# Mutations in a minibinder designed against a DUF4936 family protein

The target, a DUF4936 family protein from Betaproteobacteria: MRELFIYYRIEVAGAASALAAAQAFQQRLRDRHPGLTARLLRRPDDPTAHANDTQTWMEIYSFDDAGICAALQADIESEAAALATFMRGTRHTEVFVPCAS

The starting minibinder, 93 residues long: GDEEEKKELRERLERAMGYWGKHGSEELRKEMKKQKDKLRKMDAKEARKVRKRLKKLFAKEKLSPTEKAIAKGFLSVFERYIRILERLEKKKN

Predicted structure:
Amino acid sequence: MRELFIYYRIEVAGAASALAAAQAFQQRLRDRHPGLTARLLRRPDDPTAHANDTQTWMEIYSFDDAGICAALQADIESEAAALATFMRGTRHTEVFVPCAS
Amino acid sequence: GDEEEKKELRERLERAMGYWGKHGSEELRKEMKKQKDKLRKMDAKEARKVRKRLKKLFAKEKLSPTEKAIAKGFLSVFERYIRILERLEKKKN
């Protein structure tokens, strides 16, 4: 049961627009894939940082008992391209499975 | 520094141009693909002309509120890239 953990950096200056885009594409993904769970998280700000001009975001996806297949993963990546202008650096995707299943 | 920031902004623009090359009207898609291929060779003057043309194309597009925000973000990053190009060109003189 493959789950996706996807993280990247978002520039603070565009974060409100990036959030709207991400919420919209995650909703489209849920509508197209009943059974998909899609979450969007960010790290809390670091008050000791010299400059807080980016945020680290994480998208987390799981799909019922079947897990995230290659086709669904490709659909997720196609939609997430909407964030391209707001991101600094690259999108990091890691695949996990439950330790006990 | 300025050279590292230029590279970062250019890569973001290339990715964003890839996005717009798949989404939008045929006119917008074709122009984005064309300009993506030229981006690495643009000087500041050409880049400003291109940004103005792309802004006009976005204004003609029937964009959702979210798509308008994405387009605005793209134009903002392009302006930042142009300003870095201008700074670097002046340092050579």

The target site centred on alanine-rich helical surfaces, spanning Ser17 to Ala24 and Ser78 to Phe86. It also took in a loop from Met87 to Thr90 and a strand residue, Glu11. The binder faced it with helices 1 and 4. None of these binders was made or assayed, so all structures and outcomes are computed predictions.

Each design added one mutation to the baseline, meaning the best design up to that point.

1. R80Y replaced Arg80 on binder helix 4, which formed a salt bridge with target Glu11. Here the mutation lowered predicted binding, and it was dropped. The variant could not be placed on the target with confidence. A neutral tyrosine cannot form a salt bridge, which probably explains the loss.

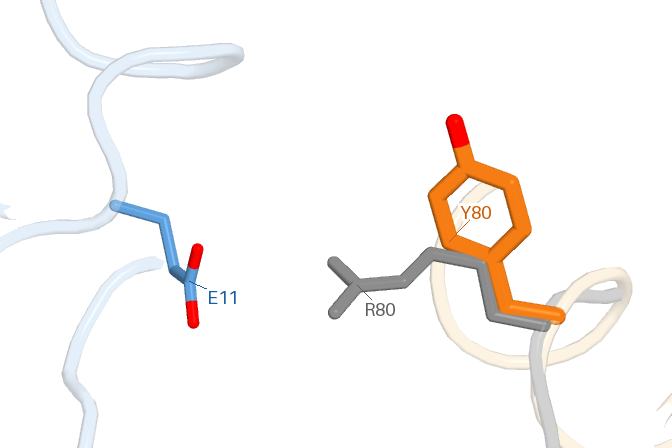
R80Y beside target Glu11, with the old side chain in gray, the new one in orange and the target in blue. These views use one predicted model apiece and draw its polar contacts as dashes; the text follows the consensus of the predictions, so the two can differ.

2. V77R changed Val77 on binder helix 4, which only grazed target Thr85. There was reason to expect much weaker binding from this mutation, so valine stayed. No reliable model of the complex emerged. Arginine may have been too long, or too costly to strip of water, so close to Thr85.

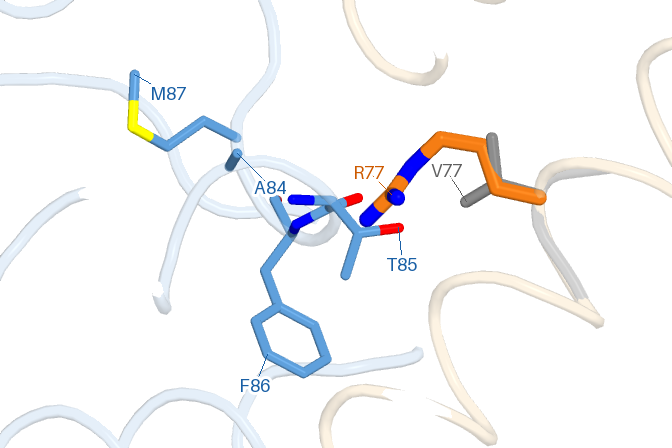
V77R laid onto the baseline's pose, with target Ala84, Thr85, Phe86 and Met87.

3. R80E reversed the charge of binder Arg80, the partner of target Glu11. Its predicted effect on binding was strongly negative, and the baseline stood. The binding arrangement was uncertain. Glutamate would both remove the attraction to Glu11 and repel it, which could be why it fared worse than tyrosine.

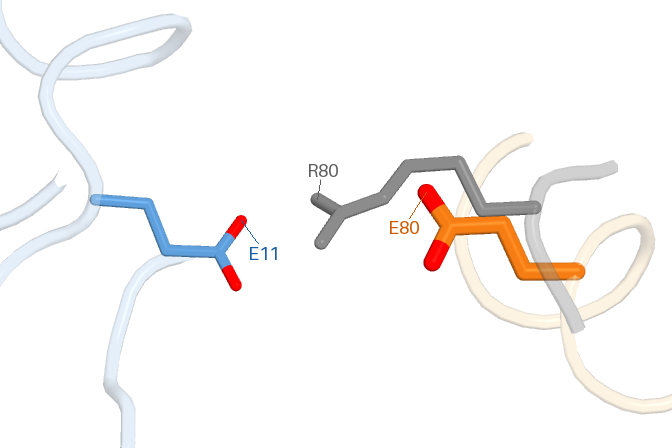
R80E with target Glu11.

4. T66M replaced Thr66 on binder helix 4, which rested against target Ala21. Compared with the baseline, the design was computed to be far worse and was discarded. Its contacts could not be assigned reliably. Methionine's longer side chain may not have fitted where the helices approached closely.

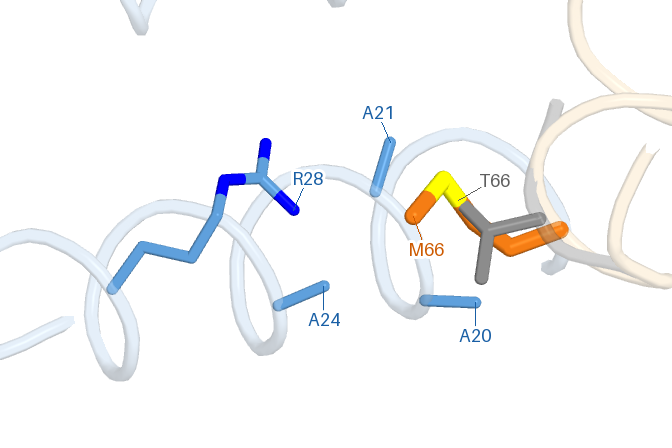
T66M with target Ala20, Ala21, Ala24 and Arg28.

5. F74R changed Phe74 on binder helix 4, which made light contact with target Thr85. The variant was predicted to bind much more loosely than the baseline and was set aside. It had no dependable pose. So slight a contact hardly explains the loss, although the aromatic ring may also have supported the binder's own fold.

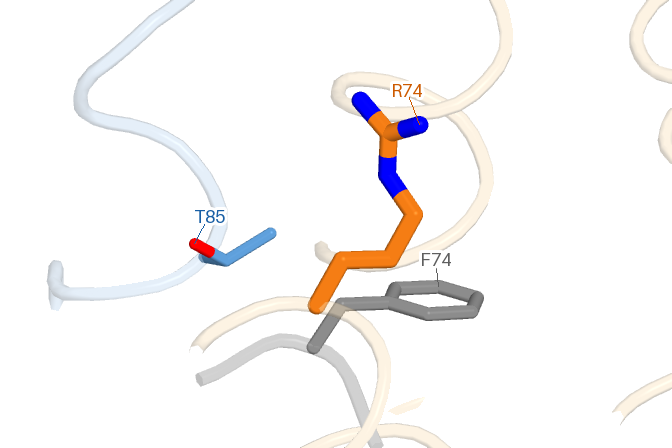
F74R with target Thr85.

6. E79N altered Glu79 on binder helix 4, which had no lasting contact with the target. The predicted outcome for binding was essentially no change, and the mutation was not kept. Asparagine made no consistent contact either, suggesting that this position lay outside the interface.

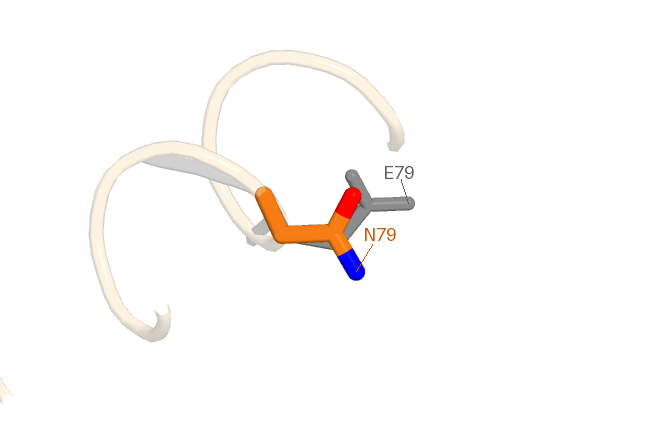
E79N, with no target residue near enough to draw.

7. P65K replaced Pro65 on binder helix 4, another residue without a regular target partner. Here predicted binding held about steady, and the baseline was unchanged. Lysine also found no partner, so its charge was probably too distant to matter.

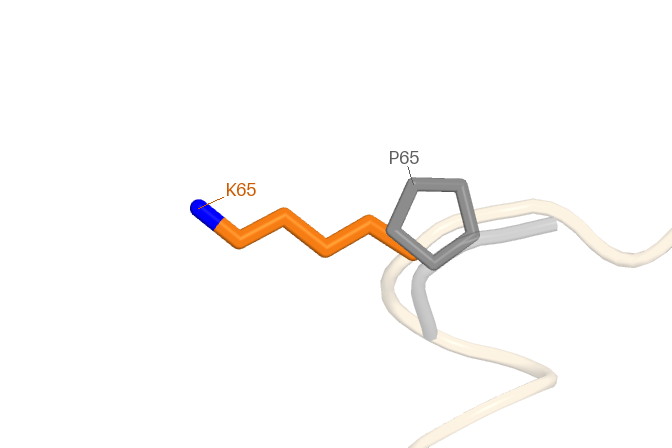
P65K, with no target residue within drawing range.

8. E8S shortened Glu8 on binder helix 1, which lay against target Arg88 and hydrogen-bonded to the backbone of target Gly89. Binding was expected to be much weaker as a result, so glutamate was retained. The modelled complex was unreliable. Serine probably lacked the reach to engage this loop, as well as the charge to complement Arg88.

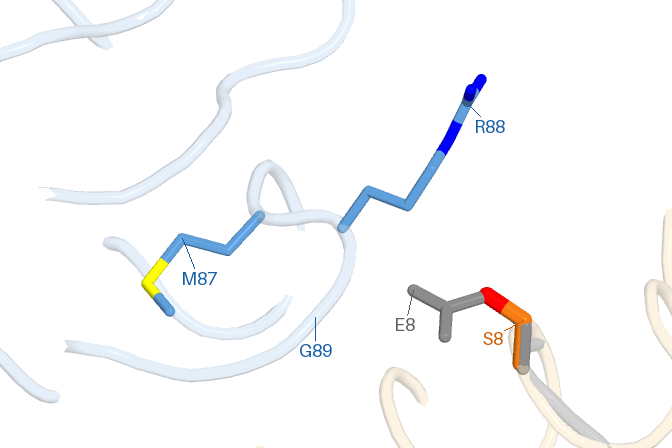
E8S laid onto the baseline's pose, with target Met87, Arg88 and Gly89.

9. H23R changed His23, a binder loop residue with no persistent target contact. The effect on predicted binding was positive, and this design became the baseline. Arg23 just brushed target Ser78, while binder Arg15 gained a hydrogen bond to the backbone of target Ala84. The benefit may have been indirect, through a small adjustment of helix 1.

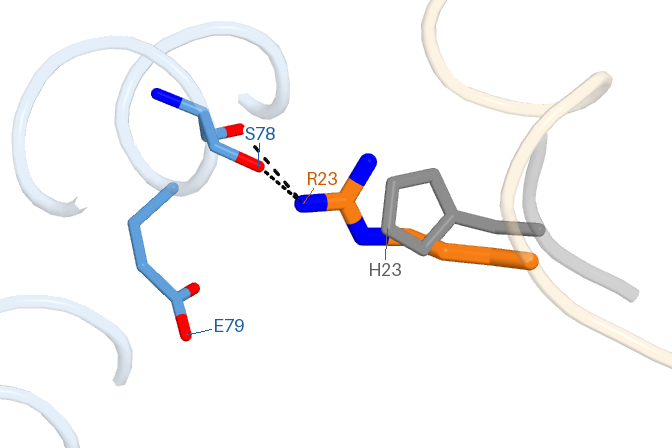
H23R with target Ser78 and Glu79.

10. I70S replaced Ile70 on binder helix 4, which nestled against target Ala21 and Phe86. Against the baseline, the prediction was far worse, and the mutation was dropped. No trustworthy pose was found. A small, polar serine would probably leave this hydrophobic patch poorly covered.

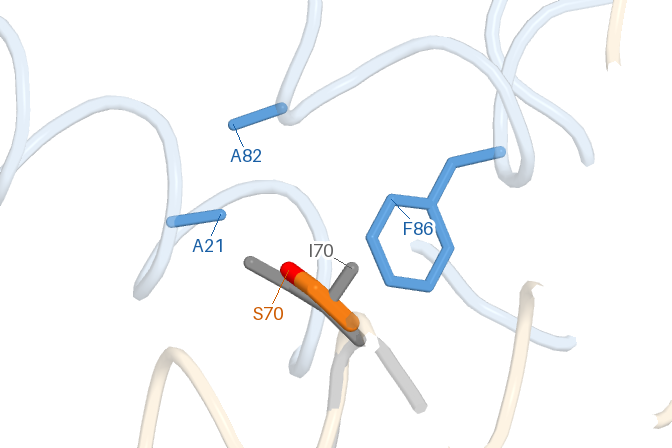
I70S with target Ala21, Ala82 and Phe86.

11. A16I enlarged Ala16 on binder helix 1, which lightly touched target Ala84 and Thr85. This binder was predicted to hold the target far more loosely, so alanine stayed. Its placement was uncertain. There may have been room for a methyl group against the target helix, but not for a branched side chain.

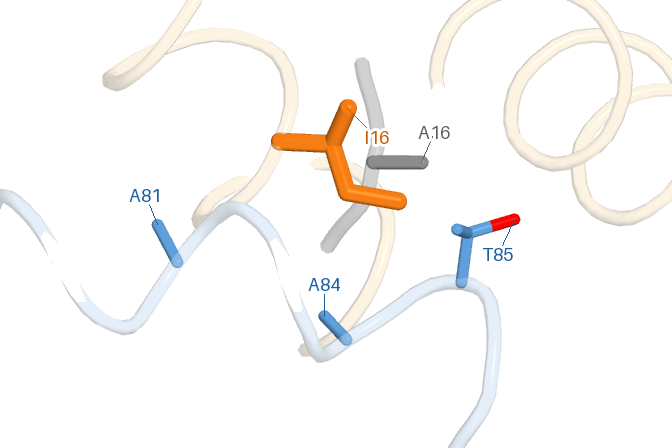
A16I with target Ala81, Ala84 and Thr85.

12. G73A added a methyl group to Gly73 on binder helix 4, which scarcely reached target Thr85. The predicted outcome was a large improvement in binding, and the mutation joined H23R in the baseline. Ala73 packed against target Phe86. Binder Arg12 shifted its packing from target Met87 to Thr85, and binder Arg15 lost its hydrogen bond to target Ala84. The methyl probably filled a small hydrophobic gap, and alanine may also have steadied the helix, since it favors that conformation more than glycine does.

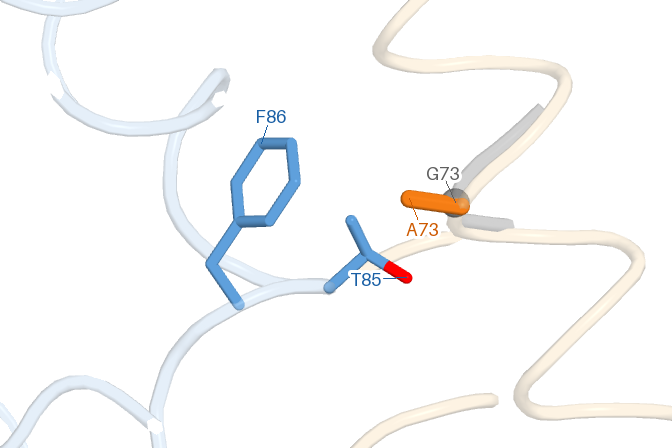
G73A with target Thr85 and Phe86.

13. A69L extended Ala69 on binder helix 4, which had marginal contact with target Ser17 and Phe86. Here the mutation raised predicted binding and was carried forward. Leu69 settled against Ser17, its extra length plausibly covering surface that alanine could hardly reach.

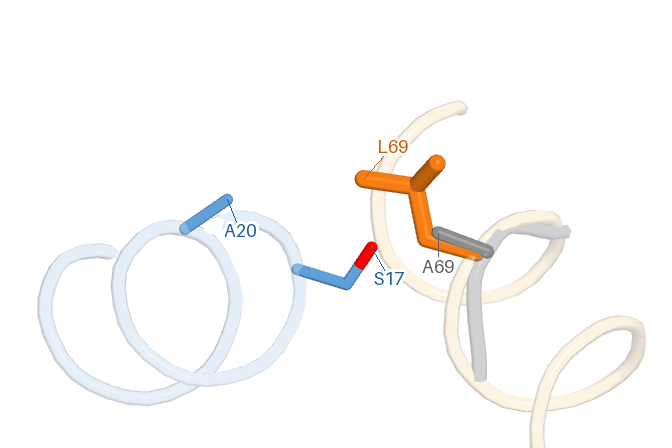
A69L with target Ser17 and Ala20.

14. V77N placed an amide at binder Val77, which still only skimmed target Thr85. There was reason to expect stronger binding, and the design became the new baseline. Asn77 hydrogen-bonded to the backbone and side chain of Thr85, and the backbone of binder Phe74 gained a hydrogen bond to the same residue. Set beside V77R, this suggests that polarity suited the position when the side chain was compact and could meet its partners.

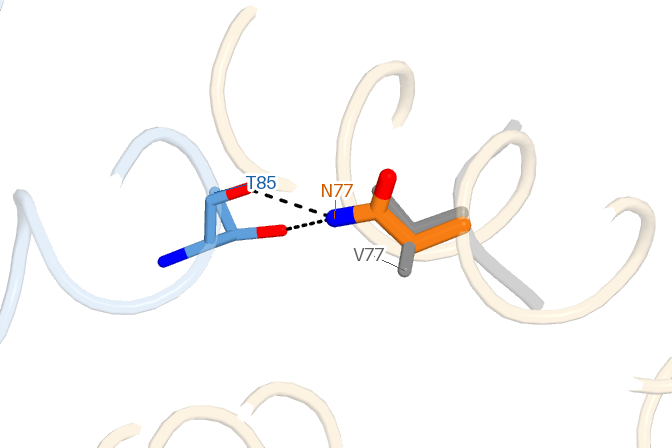
V77N with target Thr85.

15. E79N was tried on the updated baseline, where binder Glu79 still had no regular target contact. Its computed effect on binding was about neutral, and it was not adopted. Asn79 again made no stable contact, so the intervening mutations had apparently not drawn it into the interface.

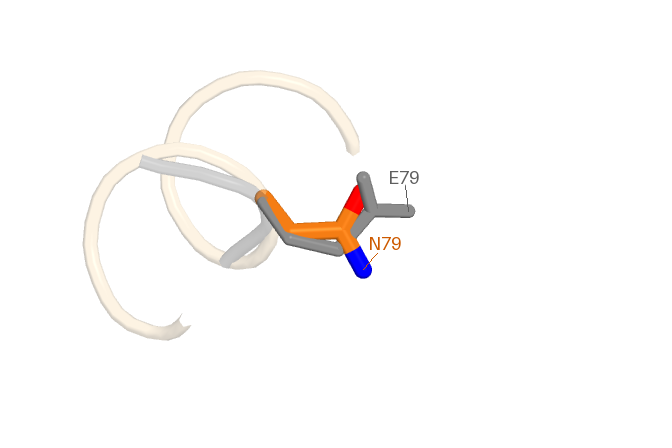
E79N, with no target residue close enough to appear.

16. I70L exchanged binder Ile70, seated on target Ala21 and Phe86, for its isomer. Relative to the baseline, predicted binding was far worse, and isoleucine remained. The variant gave no convincing pose. With serine and leucine both disfavored, the position seemed to need isoleucine's shape, branched next to the backbone, as well as its hydrophobicity.

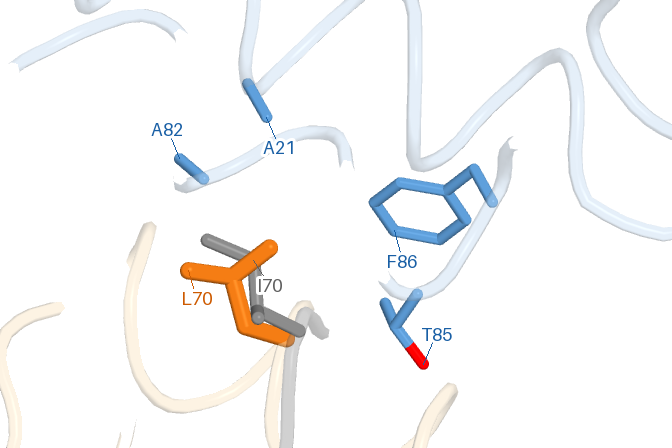
I70L with target Ala21, Ala82, Thr85 and Phe86.

17. E8W replaced binder Glu8, which in this baseline leaned on target Arg88 and lay near the like charge of target Glu11. The variant was expected to bind far less tightly and was discarded. Trp8 still packed against Arg88, so packing alone did not explain the result. Both tryptophan and serine removed a negative charge, whose attraction to Arg88 may have outweighed any repulsion from Glu11.

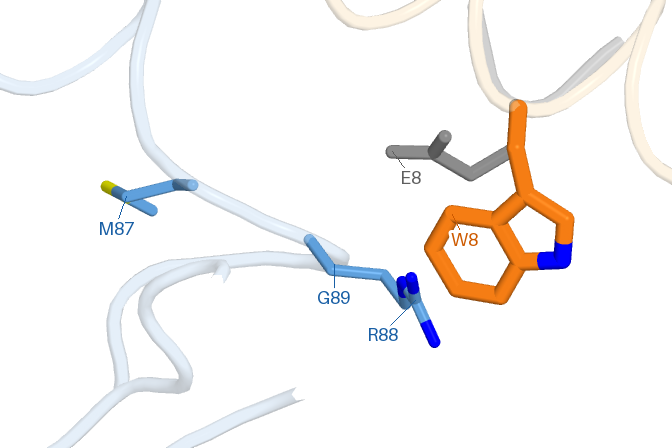
E8W with target Met87, Arg88 and Gly89.

18. R23N changed Arg23 in the binder loop, which by now hydrogen-bonded to the backbone of target Ser78. The predicted outcome was little or no change in binding, so arginine stayed. Asn23 had no lasting target contact, implying that the bond contributed little. The earlier gain from H23R may have come from removing histidine, or later mutations may have made arginine dispensable. The contacts did not settle the question.

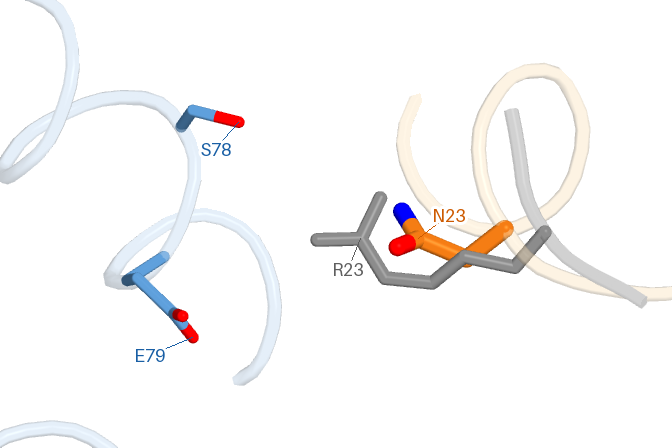
R23N with target Ser78 and Glu79.

The best design overall was design 14, which carried H23R, A69L, G73A and V77N. It was predicted to bind far better than the starting design, and its interface was modelled with confidence.

Its sequence: GDEEEKKELRERLERAMGYWGKRGSEELRKEMKKQKDKLRKMDAKEARKVRKRLKKLFAKEKLSPTEKLIAKAFLSNFERYIRILERLEKKKN

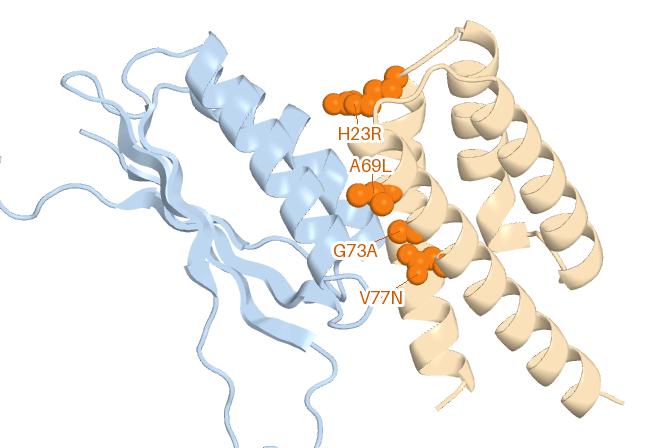
The whole final complex, with the target in pale blue, the binder in pale orange and the side chains that differ from the start as orange spheres.

For this target, the predictions favored a closely fitted binder helix 4: threonine at 66 against target Ala20 and Ala21, leucine at 69 on target Ser17, isoleucine at 70 on target Ala21 and Phe86, and alanine at 73 on target Phe86. Around target Thr85, they favored a compact hydrogen-bonding asparagine at binder position 77, phenylalanine at 74 and a small alanine at 16. Binder Tyr19 covered target Ala81 and Ala82, though it was never varied.

The favored charges were binder Arg80 opposite target Glu11 and binder Glu8 beside target Arg88. Binder Arg12 also paired with Glu11, and it and binder Arg15 hydrogen-bonded to the target loop's backbone, but neither was mutated. Binder positions 65 and 79 tolerated the substitutions tried, and position 23 did about equally well with arginine or asparagine. The predictions argued against extra bulk at binder positions 16 and 66, arginine at 74 or 77, loss of the charges at 8 and 80, and even a conservative replacement of Ile70.